Side-chain replacements in a minibinder against a mycobacterial DUF4232 protein

The target is a DUF4232 domain-containing protein from Mycobacteriaceae: MFAFLVAGLLVAACHGVDREKSSSPNAQQQAVVGVVLRTAQPQYPRGTAPKLDMVLHNNGTTTCKLPTSPVGSVDVVSVTRDAEAVVGKAGNATYYGGIGDVVNRSLKDVPPDAETTVPLDIKALANSPAVLVVSRPTGAGDANLTSWKLDPPGKYKVTARLAPVVGTAETCVTPSALAAVEFEVTP

The starting design is a 65-residue minibinder: DDDDDDENTRRKIIEYGGKTYEATVRKTGENESDIEVKNLDGPDQPDLLELHEMAIIIMAKFDFD

The two are predicted to dock like this:
């Protein structure tokens, strides 16, 4: 009884079909990091902060350094409400210190087939709409800050990617794929 | 006098991380601004992480209409 289970599993799985040597150790750089956006809930009451995450999965064969902070690492390409664009409010600000220090503080070693999560920065201050905020350094000692109000109620869609940020160019693939998530803000 | 840039400029004091900052926002377009954040408690100016965390306060509170 035990003999057939051991022999069948070990032999047939390992050597009977030796196509595991697909020989693509270095060819799939564009597919190395998988990007998914998630929402914790399908709906959020107006005035609460939606909980959105960007999940980064290492599909490669080597360890990747990946961010865990949204700062300089998330590129929100669009926000729509009921399929119409939500206009972002842009600010340009000077910052102190090198972008490398900010990025390096957030980096985590993510081994093959593991993942890390980057929370999108959405806050609801008292007496204000919930606001999604993104910061993108320009390379000249300043950053673009963009915010989107998640008000009025409606069906929102956020489309984003992992930002091509200086200091994340280890062995992992760029550019990252676009991902989207939908959620509703209720009255 | 209606040519003053003061109508396009807002200043607020922001407390963040145990420090006091002065945020100055100057409207440069319909949905665009220049932002300055100055640490009032010392010479160290905000890094990108600190700016990002304060941006919610800055962009939510500086309403030009």

Nothing here was measured in a lab: every structure and every effect is a computed prediction.

The binder's third strand pairs with a target strand, with backbone hydrogen bonds from binder N31, S33 and I35 to target A90 and N92. In the following loop, Q45 and P46 meet target Y96. The binder's helix then lays L48, L51, H52, I56 and M59 across a largely nonpolar surface, with H52 hydrogen bonding to target D121 and S135. Each mutant is made from the baseline, the best design so far, and compared with it.

1. S33H and D47M. Strand residue S33 pairs with target A90 and N92, while loop residue D47 grazes target Y95, Y96 and R105. As a result of these replacements, predicted affinity decreases. H33 keeps the pairing and rests against target K89, but M47 only brushes Y96, and binder H52 loses its hydrogen bond to target S135. That loss may matter, though neither replacement can be singled out.

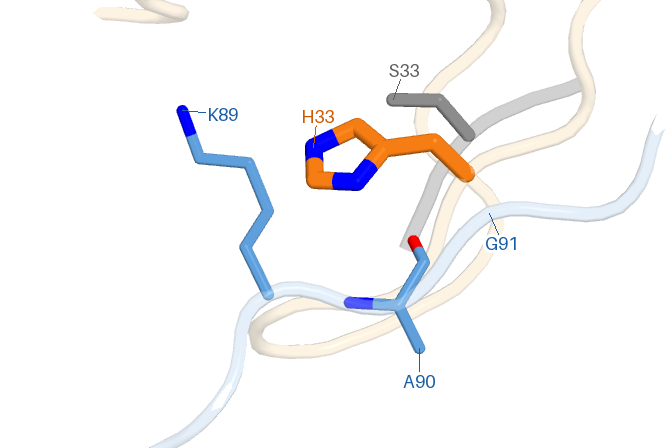
S33H beside target K89, A90 and G91, with the old side chain gray, the new one orange and target residues blue. Each close-up shows one of several predicted models, with close polar atoms joined by dashes; a bond that most other predictions lack is treated as absent in the text.

2. L48V. This helix leucine lies among target V71, Y95, I99, V102 and P137. The replacement is likely a setback. Valine no longer reaches V71 or P137, and the backbone bond from binder P46 to target Y96 disappears. A shorter, beta-branched side chain probably seats this end of the helix less well.

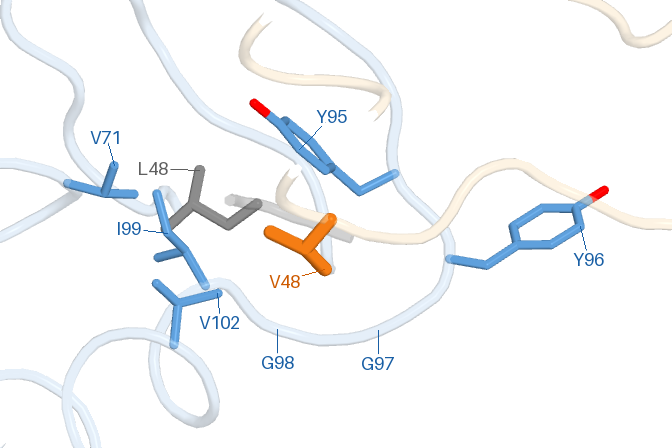
L48V among target V71, Y95, I99 and V102.

3. E50Q and A60D. Both are in the helix, where E50 has no lasting target contact and A60 skims target L125. In terms of predicted binding, the pair makes the binder superior to the baseline, and both are kept. Q50 still has no partner and D60 only brushes target S128, so the contacts don't explain the gain.

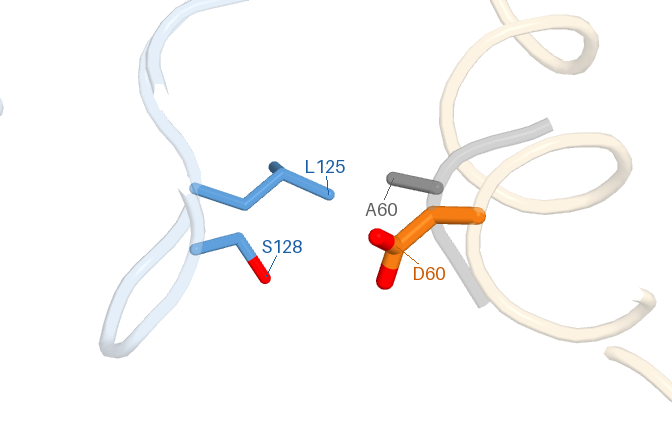
A60D near target L125 and S128.

4. M59F. Late in the helix, the methionine lies on target A90, L145, T146 and S147. With this replacement, predicted affinity increases, and the mutant becomes the baseline. Phenylalanine keeps those contacts and adds target K89, while binder D60 settles against target L125. The broad, rigid ring probably covers these strands better than a flexible methionine.

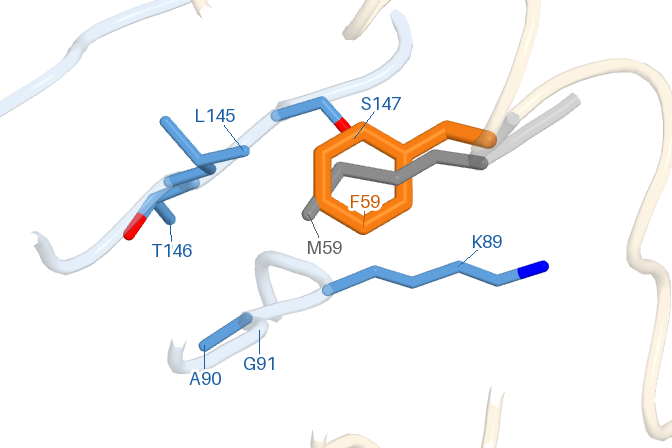
M59F against target K89, A90, L145 and S147.

5. D34N, E36D, H52R and D63A. H52 sits among target V71, D121 and V133 to S135, and D63 in the tail forms a salt bridge with target K89. On the strand, D34 grazes target N92 and E36 has no regular partner. The set is likely a large setback. R52 forms a salt bridge with D121 but stops packing against V133 to S135, and A63 gives up the K89 bridge. D36 gains target T94. Arginine may fit the histidine's site poorly despite its complementary charge, but its effect isn't isolated.

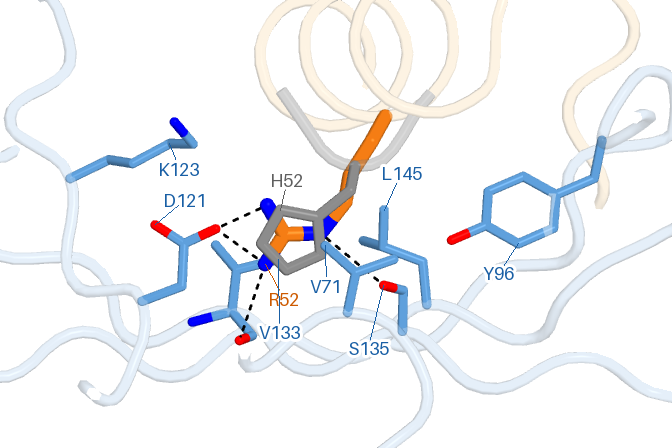
H52R with target V71, D121, V133 and S135.

6. E36I, H52S, F59L and D63R. E36 is free, H52 fills its site by target D121, F59 covers the patch around target L145, and D63 pairs with target K89. For binding, this combination is expected to leave the binder far inferior to the baseline. S52 retains only the hydrogen bond to target S135, L59 loses K89, and R63 puts a positive charge near that lysine. Lost packing and repulsion plausibly add up.

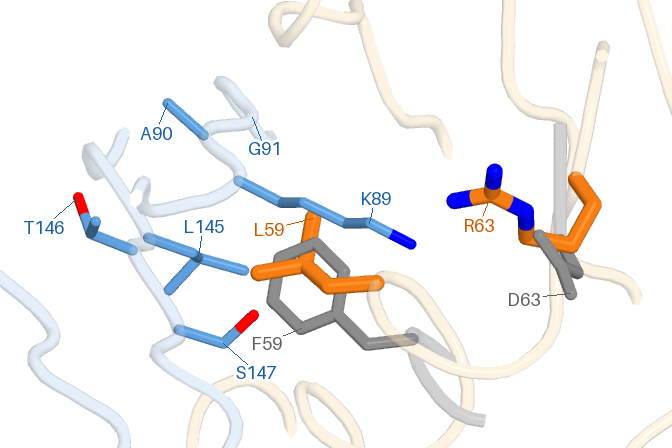
F59L and D63R near target K89, A90 and L145.

7. I35V, D47S, L51F and F59Y. I35 rests on target G91 and A93, D47 lightly touches the area around target Y96, L51 meets target Y95, and F59 lies between target K89 and S147. As a result of these replacements, predicted affinity drops sharply. The binder can no longer be placed reliably, so there are no new contacts to read. The larger side chains at 51 and 59 might crowd the interface, but that is a guess.

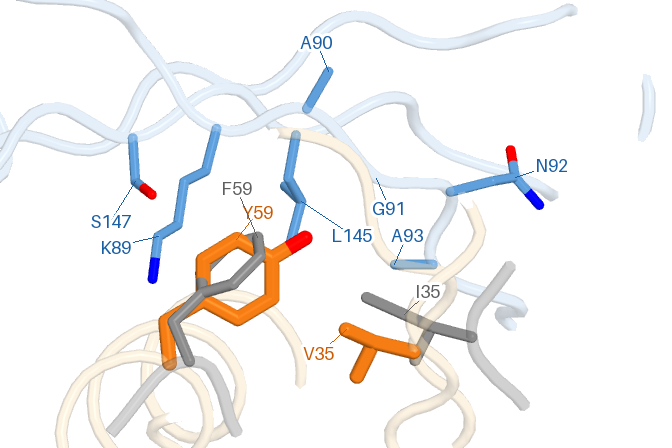
F59Y and I35V with target K89, G91, A93 and L145.

8. D34S and L48P. D34 brushes target N92, and L48 now contacts target V71, Y95 and P137. This pair is likely a major setback. S34 still brushes N92, but P48 meets target I99 and V102 in place of the leucine's partners, and binder P46 loses its backbone bond to target Y96. The resemblance to L48V suggests that position 48 contributes.

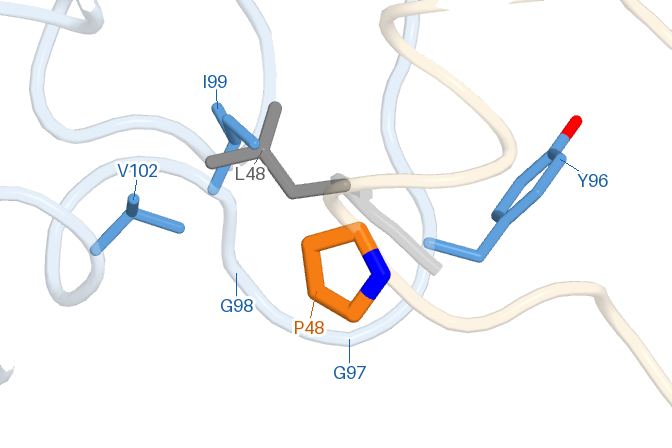
L48P near target Y96, I99 and V102, with the old binder laid onto the new pose.

9. I35S and H52L. I35 covers target G91 and A93, while H52 both packs into its site and hydrogen bonds to target D121 and S135. In modelled binding, the mutant is far inferior to the baseline. No dependable bound arrangement emerges. Serine offers little nonpolar surface and leucine's side chain cannot hydrogen bond, so strand and helix may both lose their hold.

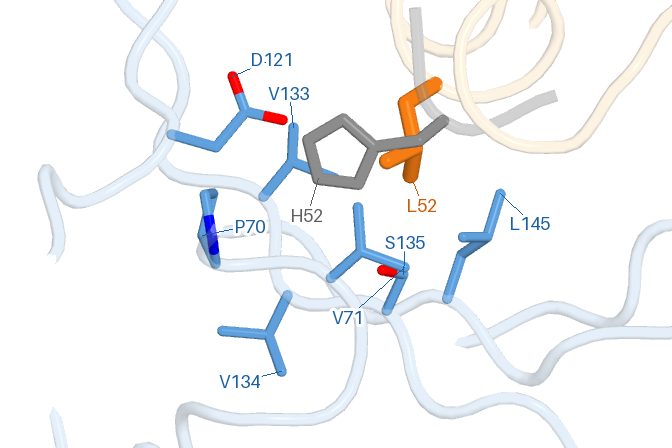
H52L among target V71, D121, V133 and S135.

10. Q45W and L51E. Q45 leans on target Y96 and L51 on target Y95. With these replacements, computed affinity falls steeply. W45 only grazes target R105, and E51 scarcely reaches Y95. The binder shifts, extending its strand pairing to target T94 but losing the backbone bond to Y96. The extra pairing apparently cannot make up for the lost packing on the tyrosines.

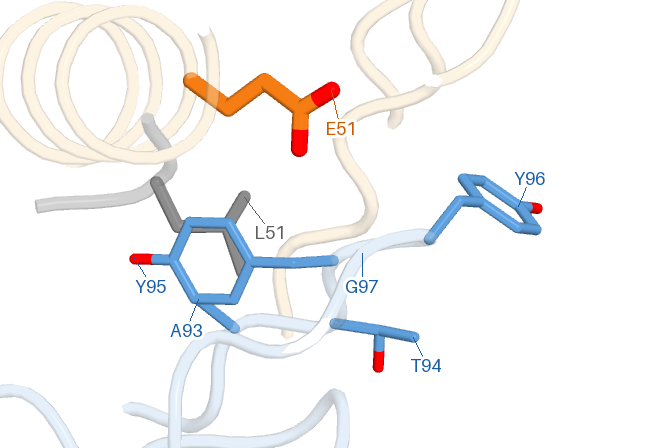
L51E beside target A93, T94, Y95 and Y96.

11. K27R, L49E, E53D and I56P. In the helix, L49 touches target V102 and I56 touches target K123 and L125. Neither E53 nor second-strand K27 has a steady partner. The set is likely an improvement, and it becomes the baseline. E49 keeps V102, adds target V71 and forms a salt bridge with target R105. D53 bridges to K123, despite lying near the like-charged target D121. P56 keeps the isoleucine's contacts and adds target V133, while R27 stays free. The new charge pairs are a plausible cause, though untested alone, and proline is tolerated here even though it usually strains a helix.

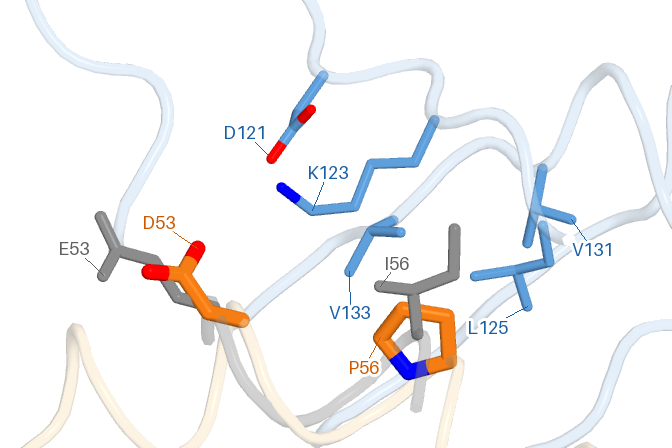
I56P and E53D with target D121, K123, L125 and V133.

12. L48T and F59S. L48 contacts target V71 and Y95, and F59 spans target K89 to G91 and L145 to S147. In terms of predicted binding, these replacements leave the binder far below the baseline. T48 moves to target I99 and V102, the backbone bond to target Y96 goes again, and S59 hardly reaches its patch. Small polar residues probably loosen both ends of the helix.

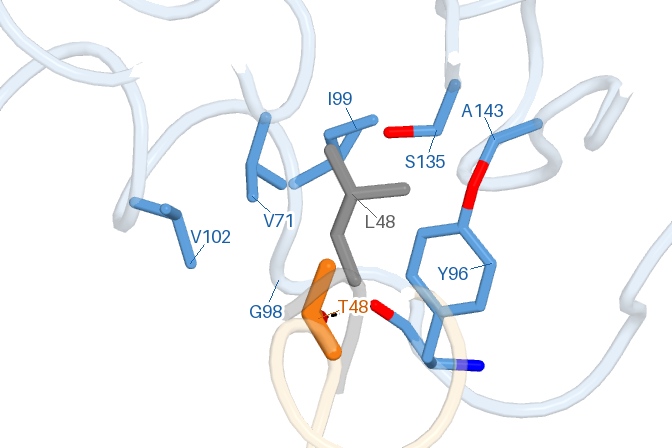
L48T near target V71, Y96, I99 and V102.

13. F59D. The ring covers the same patch around target A90 and L145. As a result of this replacement, predicted affinity decreases. Aspartate hydrogen bonds to target S147 but reproduces none of the packing, which suggests that covering this surface is worth more than that polar contact.

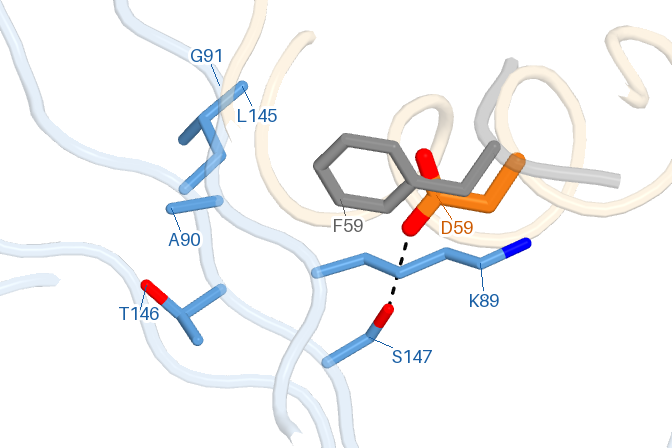
F59D facing target K89, A90, L145 and S147.

14. I35V, L51V, D53S and D63K. I35 lies on target G91 and A93, L51 on target Y95 and L145, and D53 pairs with target K123. D63 has no steady contact in this baseline. The combination is likely a setback. V35 loses G91 while gaining a backbone bond to target T94, V51 keeps its partners, S53 gives up the salt bridge, and K63 is free. The missing bridge or the thinner strand packing could be responsible.

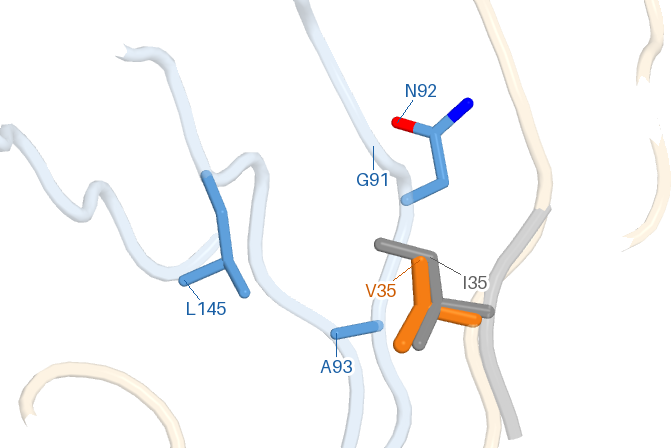
I35V beside target G91, N92 and A93.

15. N31S, P46F, P56Q and D60V. N31 touches target V87 and bonds to the A90 backbone, and P46 bonds to the backbone of target Y96. P56 rests on target K123, L125 and V133, and D60 skims L125. For binding, the mutant is expected to be much inferior to the baseline. The binder shifts, with Q56 hydrogen bonding to target D121, K123 and S135, and V60 meeting target K123 and V131. Meanwhile S31 and F46 largely let go, so the loop losses seem to outweigh the helix gains.

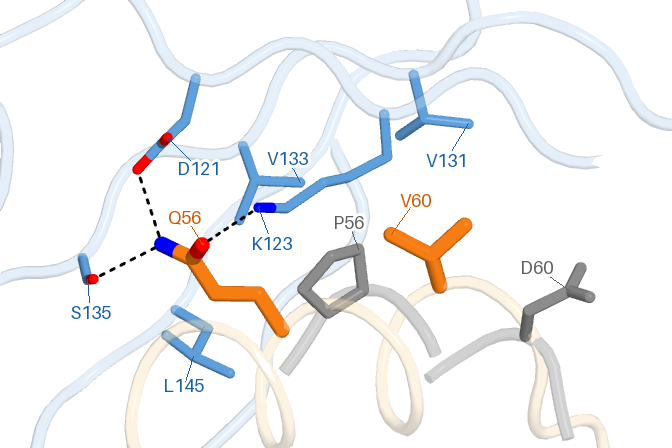
P56Q and D60V near target D121, K123, V131 and S135, with the old binder laid onto the new pose.

16. P56F and F59E. P56 sits on target K123, L125 and V133, and F59 on the patch around target L145. With this pair, predicted affinity roughly holds, and the baseline stays. F56 spreads over target D121 to K123, V131 and V133. E59 forms salt bridges with target K89 and K149 and hydrogen bonds to S147. Glutamate reaches farther than aspartate, and its bridges, together with the new ring at 56, may offset the ring lost at 59.

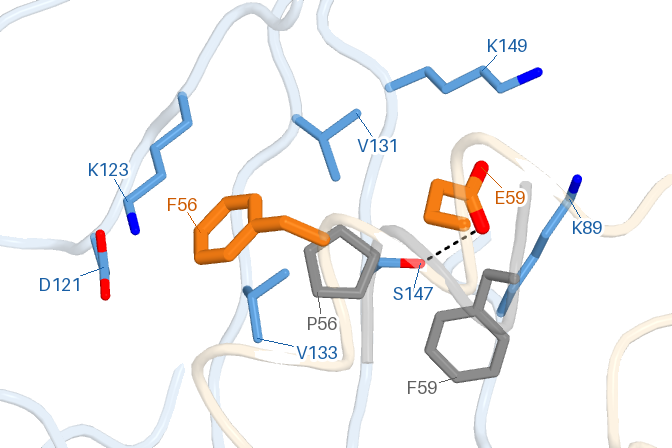
F59E and P56F with target K89, K123, V133 and K149.

The best design overall is mutant 11, which carries K27R, L49E, E50Q, E53D, I56P, M59F and A60D. It is predicted to bind far better than the start, with a confidently modelled interface.

Its sequence is: DDDDDDENTRRKIIEYGGKTYEATVRRTGENESDIEVKNLDGPDQPDLEQLHDMAPIIFDKFDFD

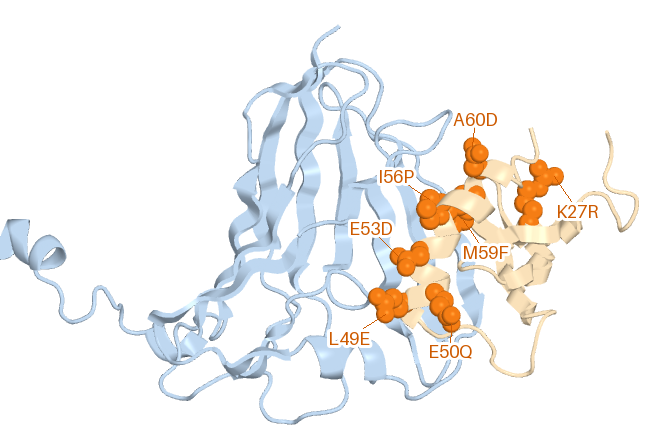
The final complex, with the target pale blue, the binder pale orange and the side chains that differ from the start as orange spheres.

So what does this target want? The predictions favor backbone pairing from binder N31, S33 and I35 to target A90 and N92, with isoleucine covering G91 and A93, and a loop that holds target Y96 through Q45 and P46. Along the helix they favor leucine at 48, a nonpolar residue at 51, histidine at 52 for packing plus hydrogen bonds, and phenylalanine at 59. Acidic residues at 49 and 53 complement target R105 and K123, and a nonpolar residue at 56 suits target V133. Only the preferences at 48 and 59 rest on single replacements.

The predictions disfavor shortening L48 or putting a small polar residue at 59, although glutamate there is tolerated alongside F56. Every combination that replaces I35, L51 or H52 also fares worse, as do those that trade the loop's grip on target Y96 for new contacts elsewhere.